User: The target is PTS sugar transporter subunit IIB from Amnibacterium.
Target sequence: MQILTVCGAGVGTSEILRVTAQRALQRLGIEAVVTATDAEHVAALADDAQVILATSEKIASIGRTYAQVIVVDNILDQAEVEAKLADALD
Starting nanobody, numbered sequentially: QLQLVESGGGLVQAGGSLRLSCTASGSAAAMGWFRQGPGKEREFVAVISISNGTTYYVDSVKGRFTISRDNAKNTLYLQMNSLKSEDTAVYYCAALVNIDGEWELYWGKGTRVTVSS

Folding the sequences together gives this model.
Amino acid sequence: MQILTVCGAGVGTSEILRVTAQRALQRLGIEAVVTATDAEHVAALADDAQVILATSEKIASIGRTYAQVIVVDNILDQAEVEAKLADALD
Amino acid sequence: QLQLVESGGGLVQAGGSLRLSCTASGSAAAMGWFRQGPGKEREFVAVISISNGTTYYVDSVKGRFTISRDNAKNTLYLQMNSLKSEDTAVYYCAALVNIDGEWELYWGKGTRVTVSS
């Protein structure tokens, strides 16, 4: 399973969300590869992803996709990300 | 514009310890450390949330590195113990700020850490 993270002005902030997501997946017992990306590259990667975690300002950059797009309000909030991933991947 | 100044880098033998410092000129939602090894992409190391103090670490440094912050001095620290040669990198302080609904990451100039075997 492939999960993308995209947020903020670049890959740096997407890496923070990736770490939050990896910890949530570990707690849920879900095996996935999480890849941080940016607005420039997310559309090209989305075809191979099942889930995209994004902040609201980056939704337009994703384009059309079969991936489930999950909007994250606080990229540092472990409980938020864990709950949203559990709901989406259950 | 937020400014970040790192210090504390240097040469250290494997198994040794080093403490990095980063002084910020303003407020942020979170502060953290990234690193870039020779010929590699910049990678996440650790972050601390300013509002609640929650910390996150990349798996390769868990149990060895500790991120902390002195709110009175607006200073971020990274205590690095049991250093390995693979920890050799330029370490960048980063601050996470929300500007008009967009998350933005501000960077310091970096401080070099070299771990000799």

Expert: All structures and binding effects here come from computation rather than measurement.

User: What does A29L do in the binder?

Expert: The starting design has no reliable pose, so the contacts of A29 are unknown. The mutation is predicted to improve binding, and this design becomes the current lead. L29 only grazes target L76. A larger hydrophobic side chain may help there, but so light a contact hardly explains the gain.

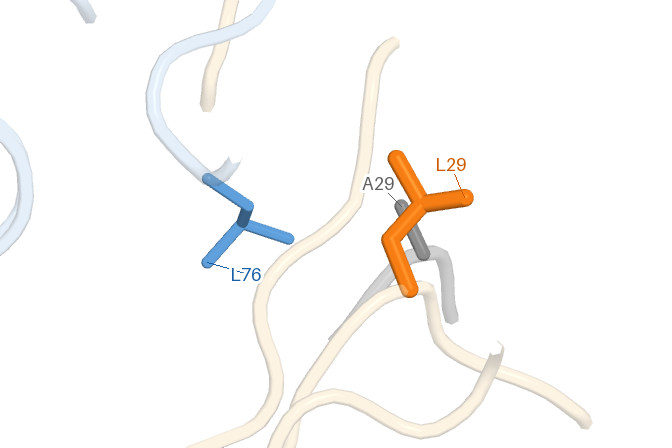
Binder mutation A29L beside target L76, with the old side chain gray, the new one orange and the target blue. Throughout, dashed lines are the polar contacts of just the one model drawn; a bond that most other predictions lack is treated as absent in the text.

User: What about adding S49L, G101N and W103Q?

Expert: In the current lead, S49 has no lasting target contact and G101 brushes target E57. W103 lies against target T13, T55, N74 and I75, with a backbone-to-backbone hydrogen bond to A9. The predicted effect is strongly negative, so the lead stays. No dependable pose remains. Losing the broad tryptophan ring is a plausible cause, though the mutations are not separated.

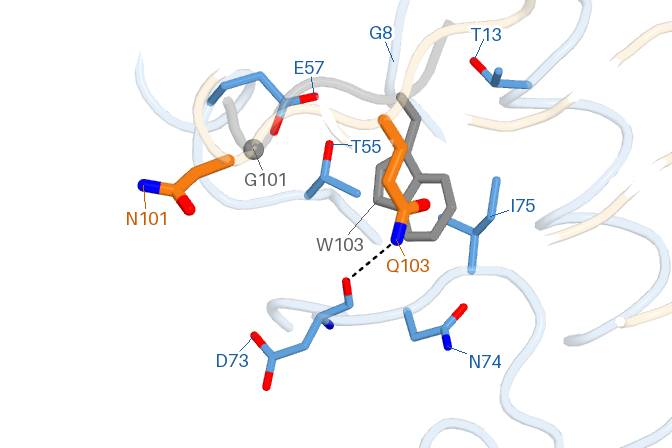
W103Q and G101N, with target residues including T13, T55, E57, N74 and I75.

User: And A30G, T54Q and Y56F?

Expert: A30 rests on target L76, while T54 has no stable partner. Y56 contacts target V19 and R23 and hydrogen-bonds to the L76 backbone. Together the mutations are predicted to improve binding greatly, making this the current lead.

G30 now just reaches target L76, and Q54 brushes target L76 and Q78. F56 gives up the hydrogen bond but covers target V19, T20, R23 and Q78. Binder F44 and V47 also settle against target I16 and L76, respectively. Removing a methyl and a hydroxyl may let these hydrophobic surfaces fit closer, but no single mutation can take the credit.

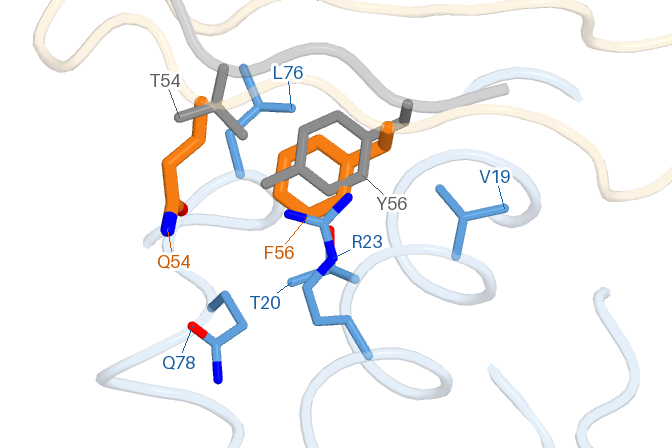
Y56F and T54Q, with target V19, T20, R23, L76 and Q78.

User: How do S49N and E104R fare?

Expert: S49 now sits against target L76, and E104 skims target A9 and T13. The predicted effect is positive, and both mutations join the current lead. N49 keeps its packing and adds a hydrogen bond to the target L76 backbone, while R104 stays peripheral. Hydrogen bonds also appear from binder Q54 to target Q78 and from binder W103 to the target D73 backbone. Asparagine's longer reach may help, although the charge reversal could contribute too.

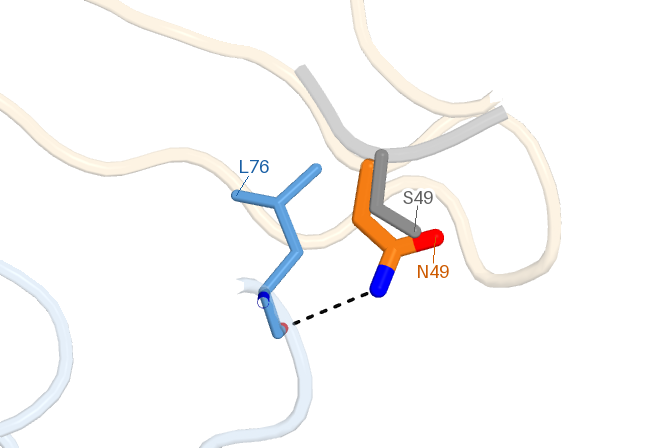
S49N beside target L76.

User: What happens with L96F?

Expert: L96 nestles among target I16, I75 and L76. This mutation is predicted to impair binding and is dropped. F96 contacts target T13 and I16 but leaves I75 and L76, and binder F34, F56 and W103 each lose some packing. The rigid ring probably fits this hydrophobic patch less well than leucine.

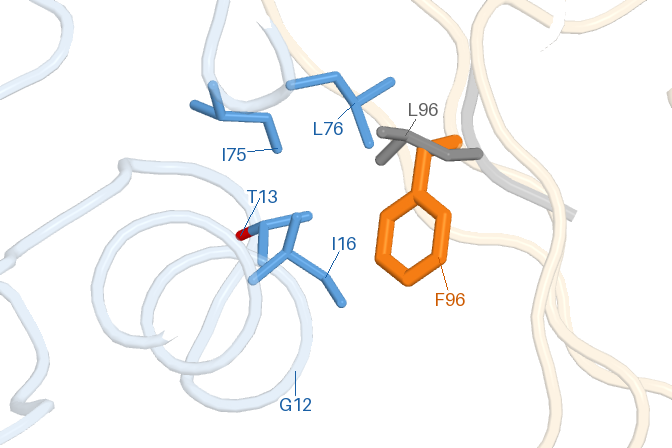
L96F, with target G12, T13, I16, I75 and L76.

User: And R104N?

Expert: R104 lightly touches target A9 and T13. Predicted binding is essentially unchanged, so the current lead stays. N104 makes the same faint contacts, suggesting that a positive charge is unnecessary here.

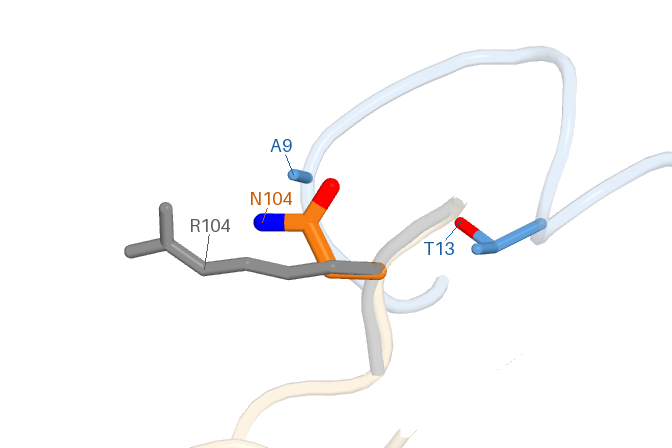
R104N, with target A9 and T13.

User: What about A28S with D100R?

Expert: Neither A28 nor D100 holds a contact with the target. The predicted effect is neutral, and neither mutation is kept. The replacements also stay clear of the target, which probably explains the tolerance.

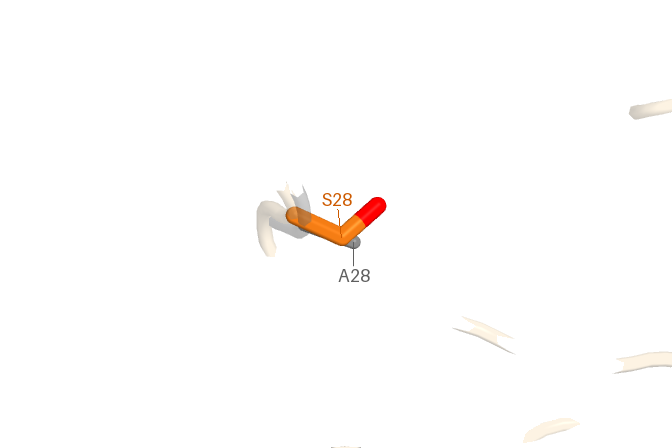
A28S, with no target residue near enough to draw.

User: What do E102R and R104K do?

Expert: E102 lies against target G8 and A9 and forms a salt bridge with K58, while R104 grazes target A9 and T13. Predicted binding stays about level, and the current lead stands. R102 has no persistent contact, K104 only brushes target A9, and binder W103 leaves target T13. The salt bridge appears dispensable, perhaps because exposed charges interact nearly as well with water.

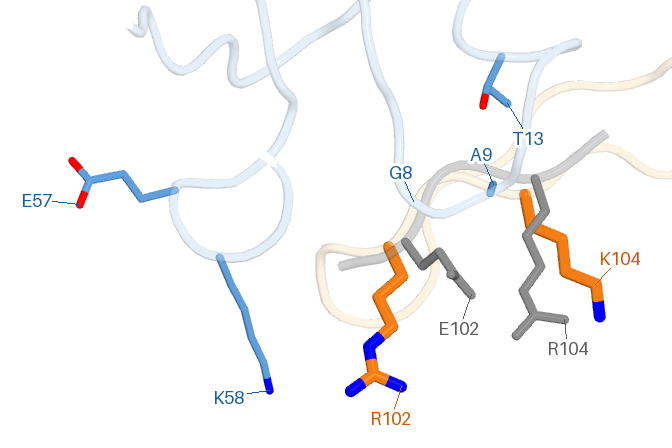
E102R and R104K, with target G8, A9, T13, E57 and K58.

User: And R104Q?

Expert: R104 sits at the fringe of target A9 and T13. No appreciable change in binding is predicted, so arginine stays. Q104 just reaches target T13, consistent with an edge position that accepts various side chains.

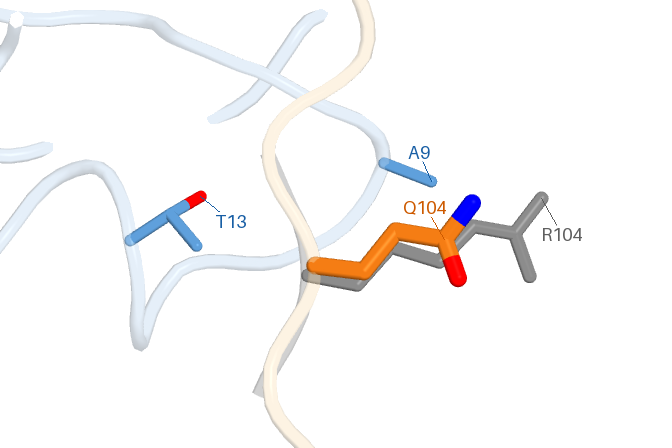
R104Q, with target A9 and T13.

User: What if Q54T and F56Y restore those starting residues?

Expert: Q54 hydrogen-bonds to target Q78, and F56 spans target V19, T20, R23, L76 and Q78. The pair has a negative predicted effect and is set aside. T54 merely grazes target R23, Y56 loses target L76 and Q78, and binder W103 loses target T13. Threonine may be too short for the hydrogen bond, and the tyrosine hydroxyl may shift the ring.

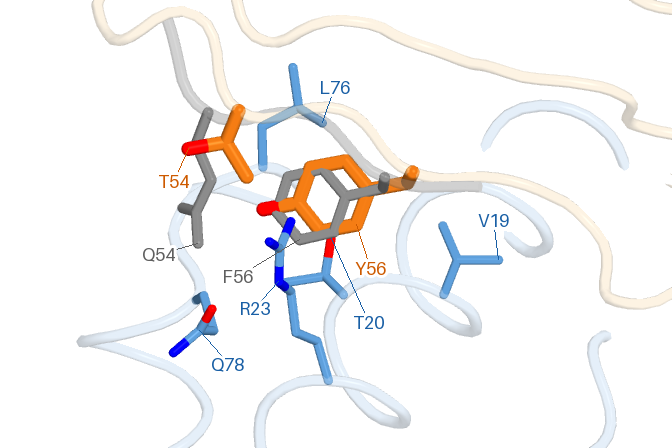
F56Y and Q54T, with target V19, T20, R23, L76 and Q78.

User: How about W103H and L105V?

Expert: W103 covers target T13, T55, N74 and I75 and hydrogen-bonds to the A9 and D73 backbones. L105 rests on target G12, T13 and I16. These mutations are predicted to impair binding, leaving the current lead in place.

H103 contacts target C7, T55 and I75 and bonds to the I75 backbone, while V105 only skims target A9 and T13. Binder F44, F56 and L96 lose some packing. The smaller side chains probably fill the site less well, despite new packing of binder L29 against target N74 and a salt bridge from binder D59 to target R18.

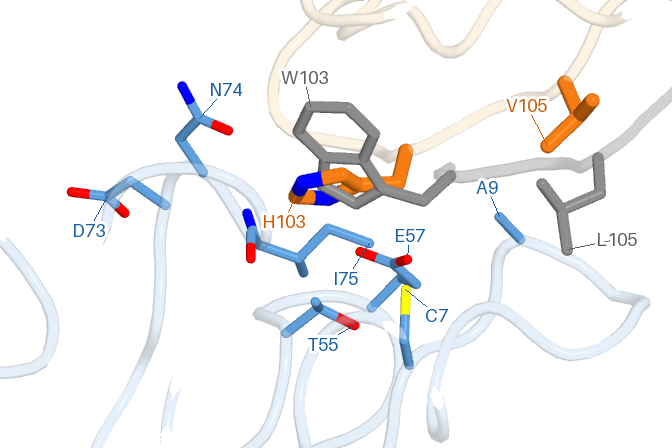
W103H and L105V, with target residues including C7, A9, T55, D73 and I75.

User: What does L96D do?

Expert: L96 meets the hydrophobic side chains of target I16, I75 and L76. Here the predicted effect is strongly negative, and leucine stays. The design cannot be placed reliably on the target, probably because burying a charge in this patch is costly.

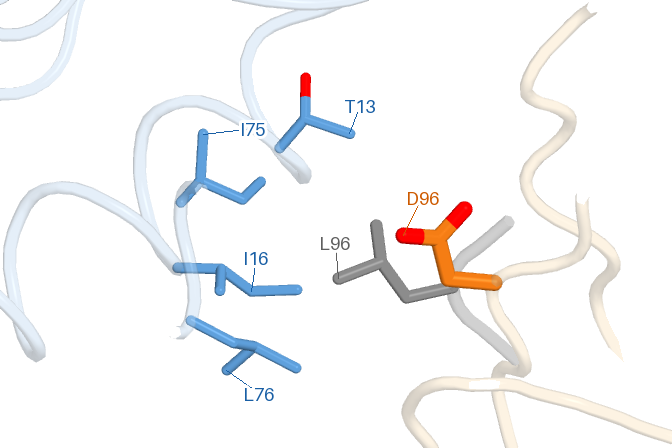
L96D overlaid on the current lead's pose, with target T13, I16, I75 and L76.

User: And G30A, I50S and F56Y?

Expert: G30 grazes target L76, I50 has no regular target contact, and F56 covers target V19, T20, R23, L76 and Q78. The combination is predicted to impair binding severely and is discarded. A30 presses against target L76, while Y56 keeps only target V19 and R23. Binder F34 gains target E15, but binder V47 and N49 lose their hold on target L76. The added methyl and hydroxyl may displace their neighbors, or S50 may unsettle the binder's loop.

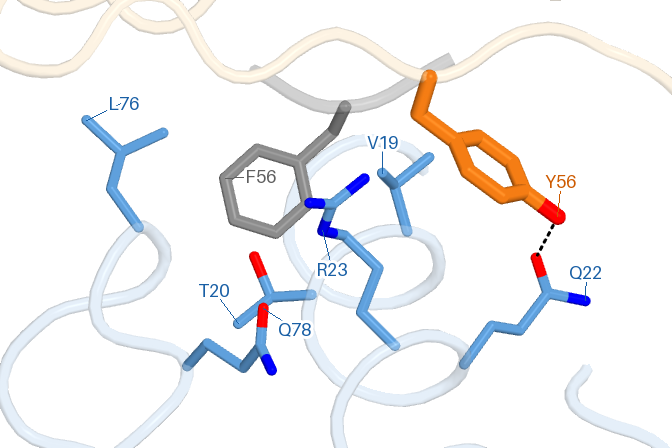
F56Y, with target V19, T20, Q22, R23, L76 and Q78.

User: What about Q54T alone?

Expert: Q54 supplies a hydrogen bond to target Q78. The predicted effect is negative, so glutamine stays. T54 only brushes target R23, binder F56 loses target L76 and Q78, and binder W103 loses target T13. Glutamine's bond therefore seems to support the wider packing, and Q54T could account for the earlier setback when paired with F56Y.

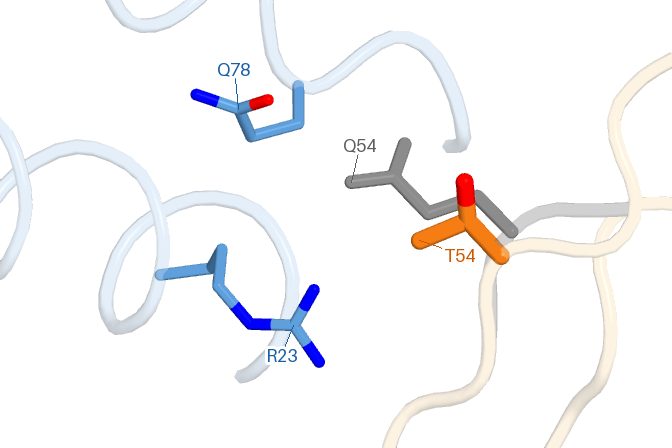
Q54T, with target R23 and Q78.

User: How do Q54I and L105M fare?

Expert: Q54 bonds to target Q78, and L105 lies over target G12, T13 and I16. The pair is predicted to impair binding and is not kept. M105 preserves those contacts, but I54 disengages. Binder F34 trades target G12 for E15, and binder V47 and F56 lose some packing. Isoleucine's lack of a hydrogen-bonding side chain is the likelier cause, though it is not isolated.

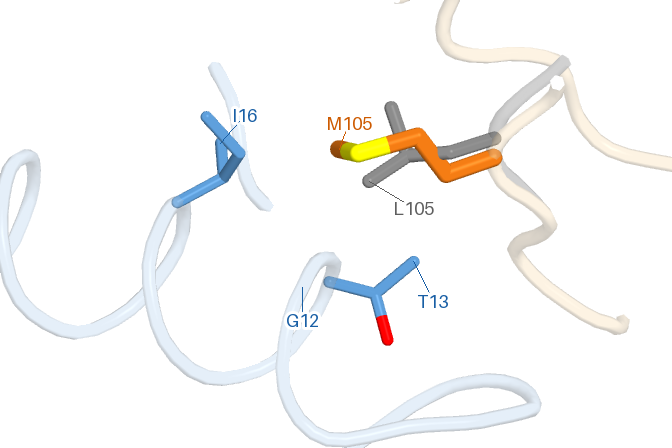
L105M, with target G12, T13 and I16.

User: What happens with V47Y, F56I and R104M?

Expert: V47 contacts target L76, F56 spans target V19, T20, R23, L76 and Q78, and R104 skims target A9 and T13. A large negative effect is predicted, so the current lead holds.

Y47 reaches target I16, V19 and L76 and hydrogen-bonds to T20. I56 retains only target V19 and R23, and M104 stays peripheral. Binder F44 leaves target I16, and the hydrogen bonds to target Q78 and D73 disappear. Extra bulk at 47 and the missing ring at 56 may change how the binder sits.

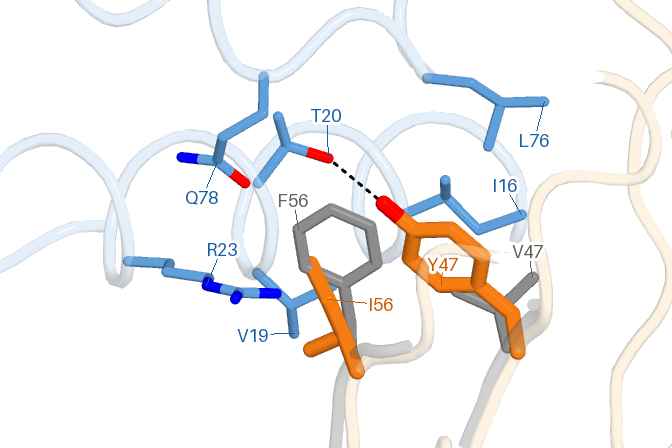
F56I and V47Y, with target I16, V19, T20, R23, L76 and Q78.

User: And I48V, F56M and R104S?

Expert: I48 grazes target L76, F56 bridges the target's V19 and L76 regions, and R104 brushes target A9 and T13. These mutations are predicted to impair binding sharply and are dropped. No trustworthy pose emerges. Losing the aromatic ring is a reasonable suspect, though I48V could also disturb the binder's own packing.

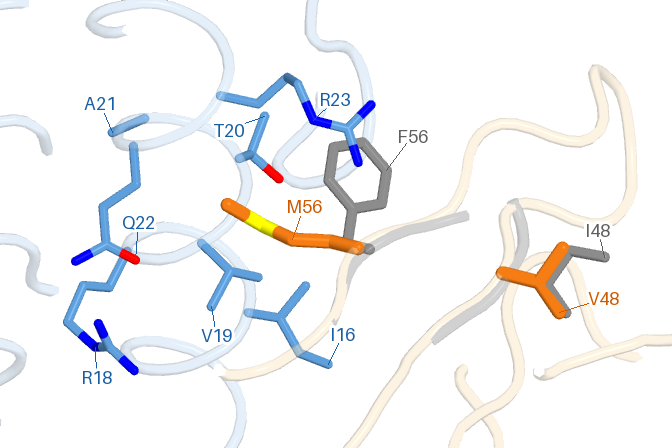
F56M and I48V overlaid on the current lead's pose, with target residues including I16, V19, T20 and R23.

User: Which design is best overall, and what does this target want?

Expert: The best is the current lead, carrying A29L, A30G, S49N, T54Q, Y56F and E104R. Its interface is confidently modelled, and its predicted binding is far better than that of the starting design.
Final sequence: QLQLVESGGGLVQAGGSLRLSCTASGSALGMGWFRQGPGKEREFVAVINISNGQTFYVDSVKGRFTISRDNAKNTLYLQMNSLKSEDTAVYYCAALVNIDGEWRLYWGKGTRVTVSS

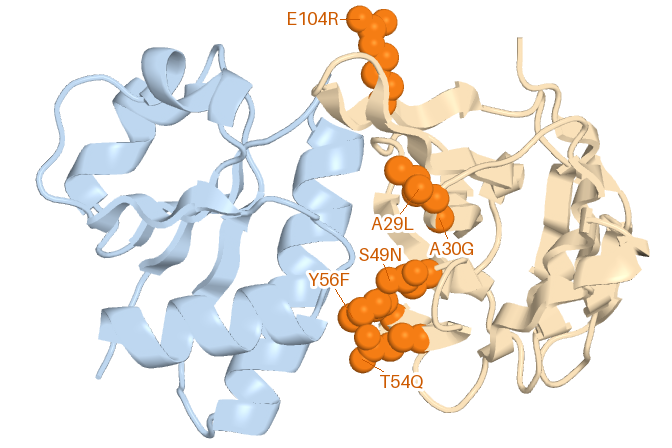
The final complex, with the target pale blue, the binder pale orange and side chains that differ from the start as orange spheres.

The predictions favor closely fitted hydrophobic side chains over target I16, V19, I75 and L76, supplied by binder F34, F44, V47, F56 and L96. Beside them, binder W103 combines a broad ring with hydrogen bonds to the target backbone, and binder L105 covers target G12, T13 and I16. They also favor amides at binder positions 49 and 54, bonding to the target's L76 backbone and Q78. Single mutations support L29, Q54 and L96 in the binder, while the other preferences, including a small residue at 30, rest on combined mutations or contacts alone.

Binder positions 28, 100, 102 and 104 appear tolerant. The predictions argue against aspartate or a bulky ring at 96 and against losing the amide at 54. Less certainly, they disfavor replacing F56 or shrinking the side chains at 103 and 105.